# Antibody mutations at the surface of a Streptomyces Fic toxin

The target was the toxin component of a Fic family toxin-antitoxin system from Streptomyces.

Target sequence: MDLTIDLPWLLELARTQLGDPDVTDWGALEAARARHCFRVMDGLIYDQPHHRAAALFHSLCRVPALEHSNALFGITVAAGYLHASGRTARFTAKEAADLAEQVTAGDVDIRALADTLKEWTERA

Starting Fv, numbered sequentially within each chain (H: heavy, L: light; target residues have no prefix): VH: EVQLVQSGAEVKKPGESLRISCKGSGYTSTNYDIEWVRQMPGKGLEWMGDIYLYNKNINYSPSFQGHVTISADKSISTAYLQWSSLKASDTAMYYCARGPEFFPFFFLYWGQGTLVTVSS VL: DIVMTQTPLSLPVTPGEPASISCKSSQSLSPNEDFPGFLTWYLQKPGQSPQLLIYWVSNRASGVPDRFSGSGSGTDFTLKISRVEAEDVGVYYCQNSWDYPITFGQGTKLEIK

All structures and binding effects described here were computed, not measured.

## CDR-H2 and CDR-H3

The first variant, H:Tyr52Asn/H:Phe102Val, was predicted to diminish binding relative to the parent sequence, the best design so far. H:Asn52 kept the tyrosine's contact with Arg90 and added a hydrogen bond to Thr88. In CDR-H3, valine reached Thr76, Ala79 and Gly80 but lost the phenylalanine's contact with His83, and H:Asn55 stopped bonding to the Arg123 backbone. Replacing aromatic rings with small side chains may have cost more than the new bond returned.

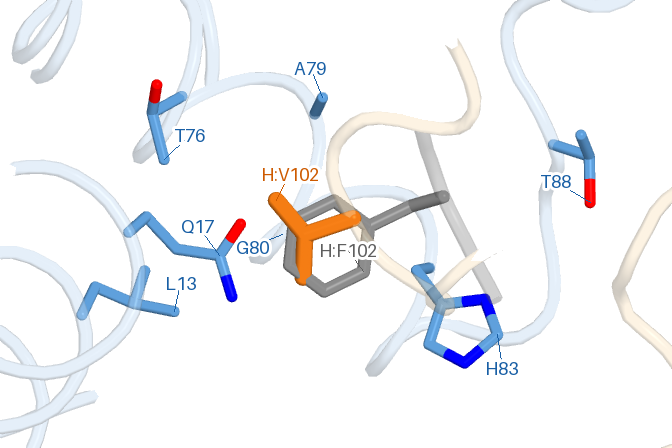
H:Phe102Val near Thr76, Ala79, Gly80 and His83, with the old side chain gray, the new one orange and target residues blue. Throughout, dashed lines are the polar contacts of just the one model drawn; the text counts only contacts that most of the models share.

With H:Asn57Tyr, predicted affinity decreased. The asparagine had rested against Ala124 at the end of the target chain, whereas tyrosine found no stable partner, and H:Phe103 lost Ile75. The larger ring apparently did not suit this edge of the site.

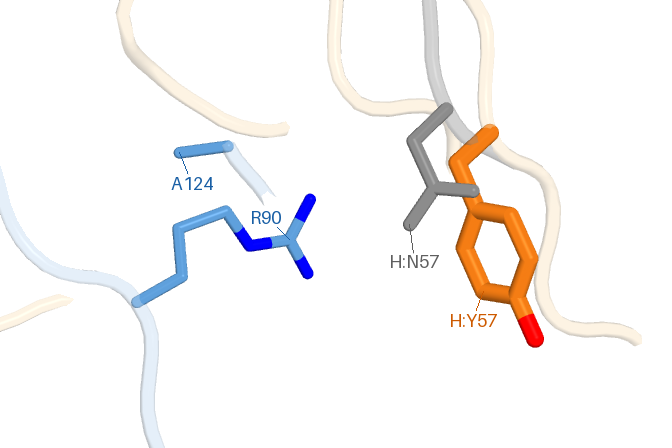
H:Asn57Tyr beside Arg90 and Ala124.

## CDR-L1, CDR-L2 and the heavy-chain rim

H:Tyr54Pro/L:Tyr55His was predicted to boost binding and became the parent sequence. Neither residue at H:54 made lasting target contact. In the light-chain framework, histidine gave up the tyrosine's hydrogen bond to the Thr16 backbone and only grazed Gln17. However, L:Asn59 now met Leu18 and bonded to the Gly19 backbone, while L:Phe35 reached Glu101. The shorter histidine may have let the light chain settle closer, or proline may have stiffened CDR-H2.

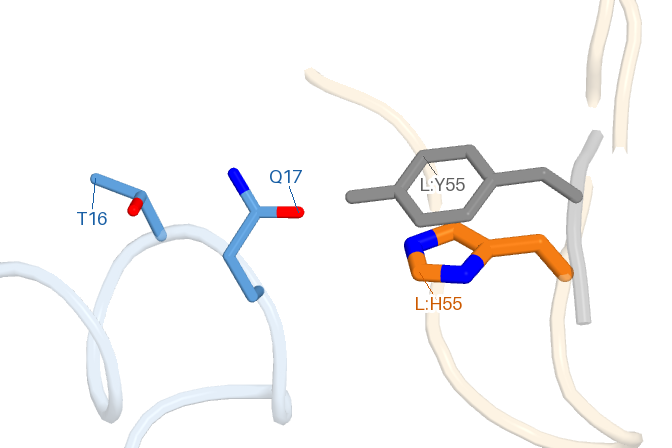
L:Tyr55His next to Thr16 and Gln17.

L:Asp34Glu left predicted affinity essentially unchanged and was not kept. Neither acidic side chain engaged the target steadily. The L:Pro31 contact with Glu101 and the L:Asn59 bond to Gly19 disappeared at no evident cost.

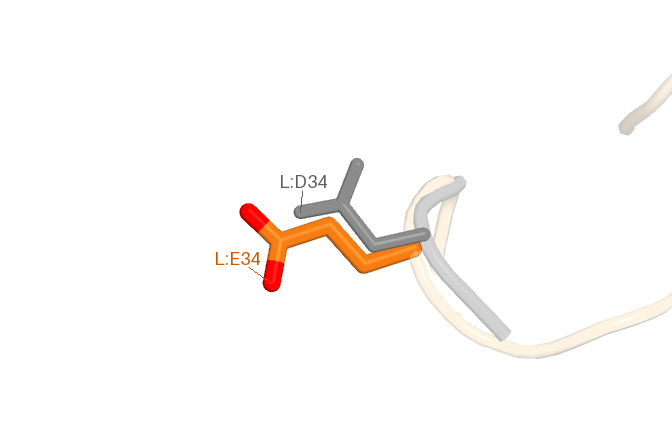
L:Asp34Glu, with no target residue close enough to draw.

For L:Phe35Ile/L:Asn59Gln, predicted binding also held level, so the parent sequence stayed. Phenylalanine had spanned Ala71, Leu72, Ala97 and Glu101, of which isoleucine kept Ala71 and Ala97. Glutamine reproduced the asparagine's interactions with Leu18 and Gly19, and H:Asn57 picked up Ala124. A branched hydrophobic side chain seemed adequate against the alanines, at least in this pairing.

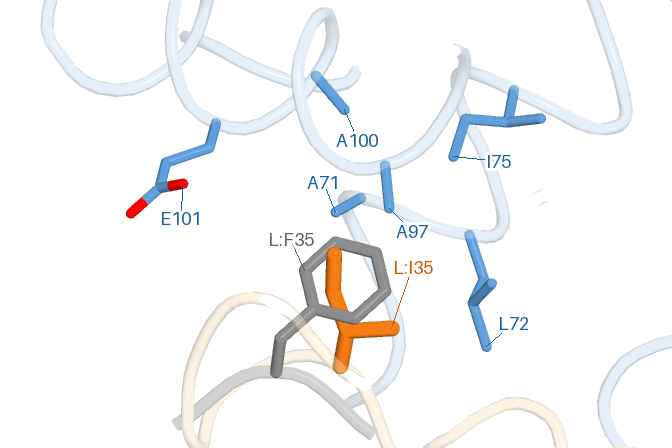
L:Phe35Ile among Ala71, Leu72, Ala97 and Glu101.

Predicted affinity decreased sharply with H:Tyr52Phe/L:Phe35Gln. H:Phe52 retained Arg90 and added Thr88, but L:Gln35 only brushed Ala71 and Glu101, leaving Leu72 and Ala97. Its neighbors loosened too, with L:Pro36 losing Leu72 and L:Phe38 losing Ala97. A polar amide on this largely nonpolar patch was the likelier problem, although the missing tyrosine hydroxyl could also have mattered.

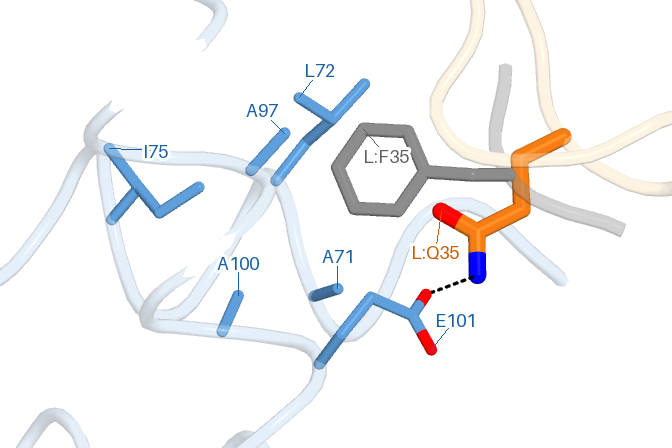
L:Phe35Gln facing Ala71, Leu72, Ala97 and Glu101.

H:Tyr52Asp/L:Pro31Tyr was predicted to diminish binding. Locally, both mutations looked attractive: aspartate added a salt bridge to the existing Arg90 contact, and L:Tyr31 kept Ala97 and Glu101 while hydrogen bonding to Asp98. Yet H:Asn31 separated from Thr88 and H:Phe103 from Ile75. Exposed polar pairs compete with water, so these may not have repaid the loss of the H:52 ring or of proline's rigidity.

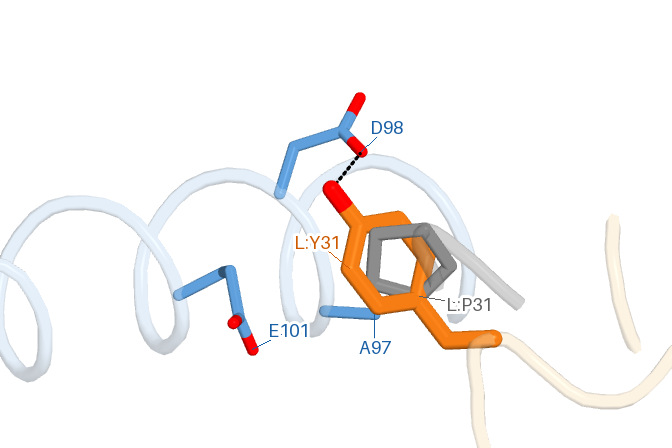
L:Pro31Tyr alongside Ala97, Asp98 and Glu101.

The H:Phe103Tyr/L:Phe35Met variant showed a decrease in predicted affinity. H:Tyr103 hydrogen bonded to Thr76 and stayed against Phe91 but lost Ile75. Methionine retained only Ala97 from the patch that L:Phe35 had covered, and L:Pro36 came away from Leu72. Both mutations thinned the nonpolar contact, so either could have been responsible.

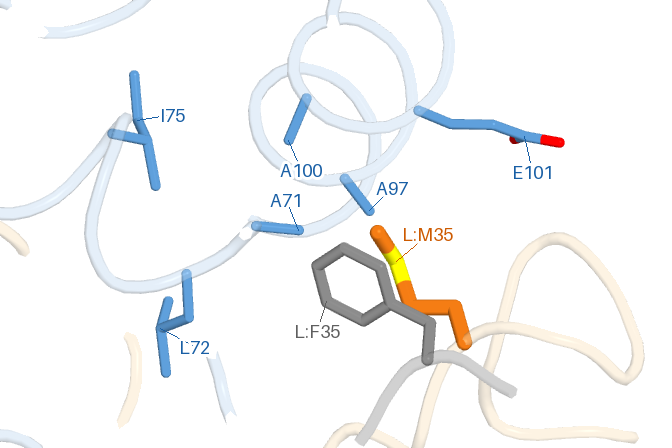
L:Phe35Met near Ala71, Leu72, Ile75 and Ala97.

H:Leu53Pro/L:Phe38Gln made no appreciable difference to predicted binding and was set aside. H:53 had no steady target contact before or after. L:Phe38 had touched Leu72, Ala93 and Ala97, while glutamine held only Ala93. CDR-L1 appeared to rearrange: L:Pro31 and L:Asn32 let go of the target, but L:Asp34 formed backbone hydrogen bonds with Ala71 and Leu72, and L:Phe35 reached Ile75, perhaps compensating.

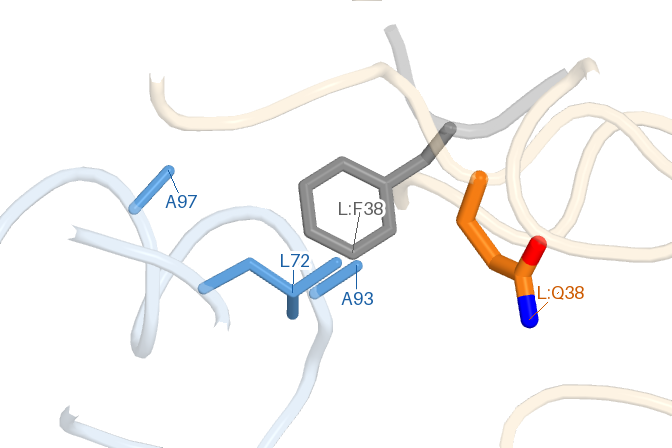
L:Phe38Gln opposite Leu72, Ala93 and Ala97.

On its own, L:Phe38Leu was predicted to diminish binding. Leucine likewise kept only Ala93, and L:Pro31 again lost Ala97 and Glu101. This time L:Asp34 bonded to the Asn70 backbone, and H:Phe103 lost Ile75. Hydrophobicity alone evidently could not replace the ring. The glutamine variant may have fared better through its different backbone bonds or its accompanying proline.

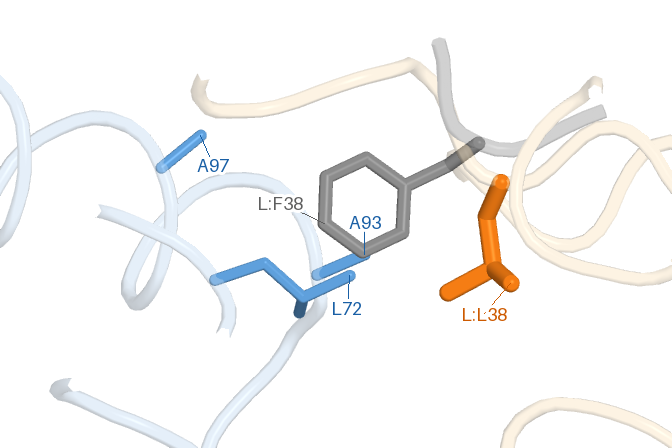
L:Phe38Leu opposite Leu72, Ala93 and Ala97.

## The CDR3 loops and neighboring contacts

Predicted affinity increased with L:Trp98Tyr, which was carried forward. Tryptophan had lain against Ala93, Lys94 and Ala97. Tyrosine gave up Ala97 but kept the others, and its backbone hydrogen bonded to those of Ala93 and Lys94. Elsewhere, H:Asn57 gained Ala124 and H:Phe105 lost Ala93. The smaller ring plausibly allowed CDR-L3 to sit better against the start of this helix.

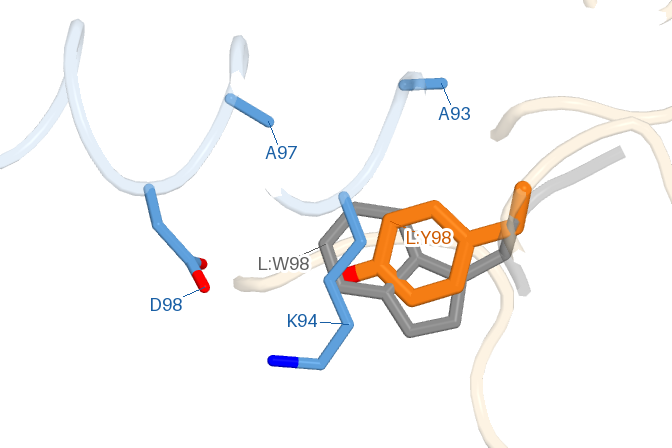
L:Trp98Tyr by Ala93, Lys94, Ala97 and Asp98.

H:Phe102Tyr/L:Pro36Thr was predicted to diminish binding. H:Tyr102 preserved the contacts with Ala79, Gly80 and His83 and added Leu13, while neither residue at L:36 steadily touched the target in this background. L:Asn32 lost its hydrogen bond to Glu101. A hydroxyl in nonpolar surroundings or a floppier CDR-L1 could have been costly, but the contacts did not settle which.

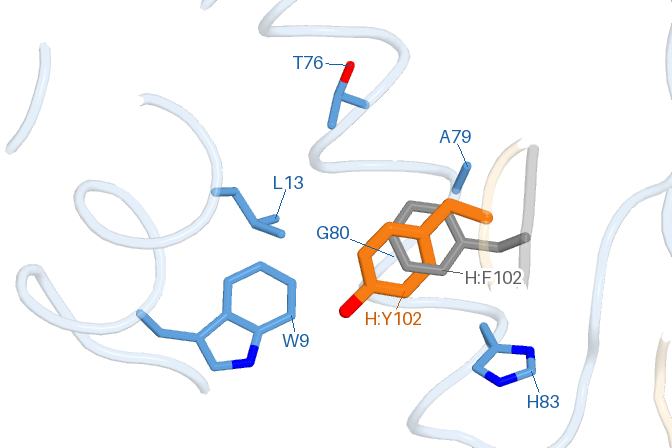
H:Phe102Tyr near Leu13, Ala79, Gly80 and His83.

A large decrease in predicted affinity followed H:Phe102Val/L:Asn59Trp. Valine touched only Ala79, abandoning Gly80 and His83. Tryptophan spread across Gln17, Leu18, Gly19, His68 and Ser69 but lacked the asparagine's bond to the Gly19 backbone. As in the first variant, valine seemed too short to cover the phenylalanine's site, though it was never tested alone.

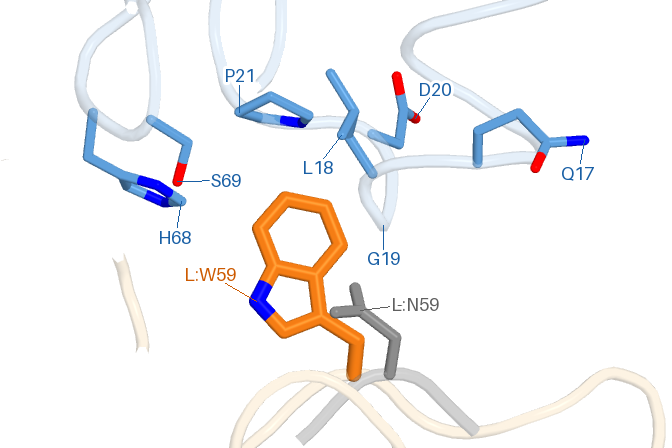
L:Asn59Trp among Gln17, Leu18, Gly19, His68 and Ser69.

H:Asn31Asp/L:Asp99Trp was predicted to diminish binding substantially. H:Asp31 maintained the hydrogen bond to Thr88, and L:Trp99 touched Lys94 as the aspartate had. However, L:Tyr98 lost its backbone bond to Ala93, and L:Asn59 its bond to Gly19. Swapping a negative charge for a bulky ring beside a lysine may have been unfavorable, as may the new charge at H:31.

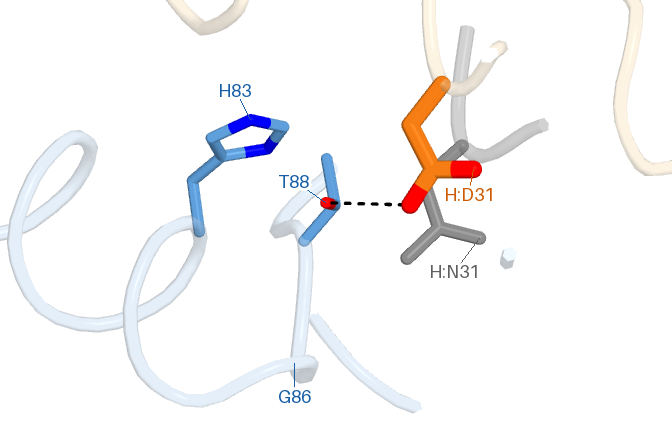
H:Asn31Asp near His83, Gly86 and Thr88.

L:Asp34Glu/L:Trp56Tyr was predicted to boost binding and was retained. L:34 still had no stable partner. Tyrosine kept the tryptophan's Leu72 contact and released Leu18, while H:Phe103 extended to Leu72 and Ala96. L:Phe38 lost Leu72, and L:His55 lost a bond to the Gln17 backbone. Because L:Asp34Glu had been neutral in an earlier background, L:Trp56Tyr was the likelier contributor, perhaps by making room for CDR-H3.

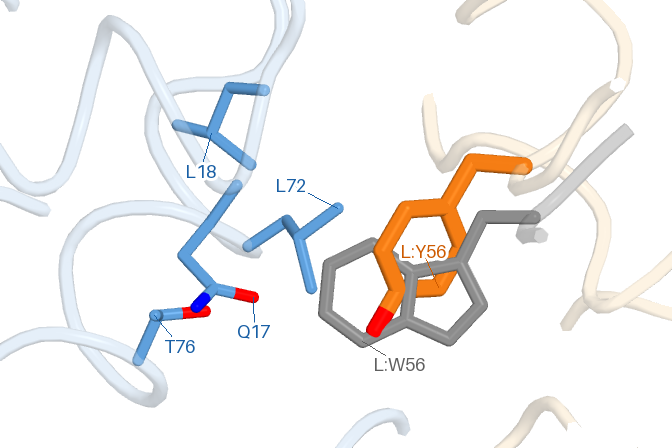
L:Trp56Tyr beside Gln17, Leu18, Leu72 and Thr76.

## The assembled interface

The best design combined H:Tyr54Pro with L:Asp34Glu/L:Tyr55His/L:Trp56Tyr/L:Trp98Tyr. Its predicted binding was far stronger than that of the starting Fv, and its interface was modelled with confidence.

Final sequence: VH: EVQLVQSGAEVKKPGESLRISCKGSGYTSTNYDIEWVRQMPGKGLEWMGDIYLPNKNINYSPSFQGHVTISADKSISTAYLQWSSLKASDTAMYYCARGPEFFPFFFLYWGQGTLVTVSS VL: DIVMTQTPLSLPVTPGEPASISCKSSQSLSPNEEFPGFLTWYLQKPGQSPQLLIHYVSNRASGVPDRFSGSGSGTDFTLKISRVEAEDVGVYYCQNSYDYPITFGQGTKLEIK

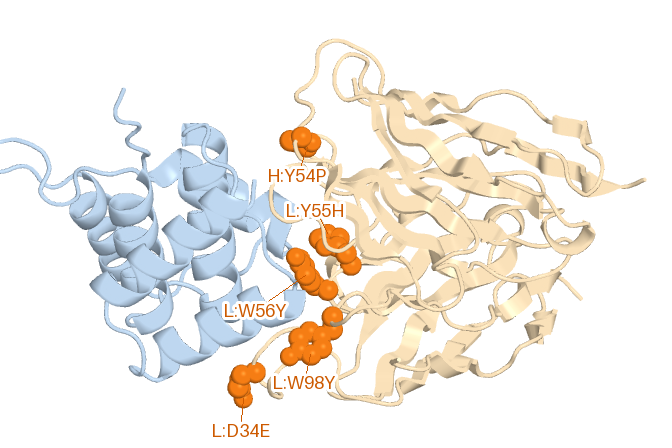
The final complex, with the target pale blue, the binder pale orange and side chains that differ from the start as orange spheres.

The predictions favored a hydrophobic core built on CDR-H3, with H:Phe102 against Leu13, Ala79, Gly80 and His83, H:Phe103 against Leu72, Ile75, Thr76, Phe91 and Ala96, and H:Phe105 along Phe91 to Ala93. CDR-L1 extended it through L:Phe35, where isoleucine seemed tolerable, and L:Phe38. Around this core, the model retained polar pairs joining H:Asp33 to Arg90, H:Asn55 to the Arg123 backbone, H:Glu101 to His83 and L:Asn32 to Glu101.

The calculations also preferred moderately sized aromatics on the light chain: tyrosine over tryptophan at L:98 and probably L:56, and possibly histidine at L:55. They argued against H:Tyr57 and L:Leu38. Less directly, since these mutations came in pairs, they discouraged replacing H:Tyr52, putting valine or tyrosine into the CDR-H3 core, glutamine or methionine at L:35, and tryptophan at L:59 or L:99. Extra side-chain hydrogen bonds or a salt bridge did not improve predicted binding when hydrophobic contact was lost along the way.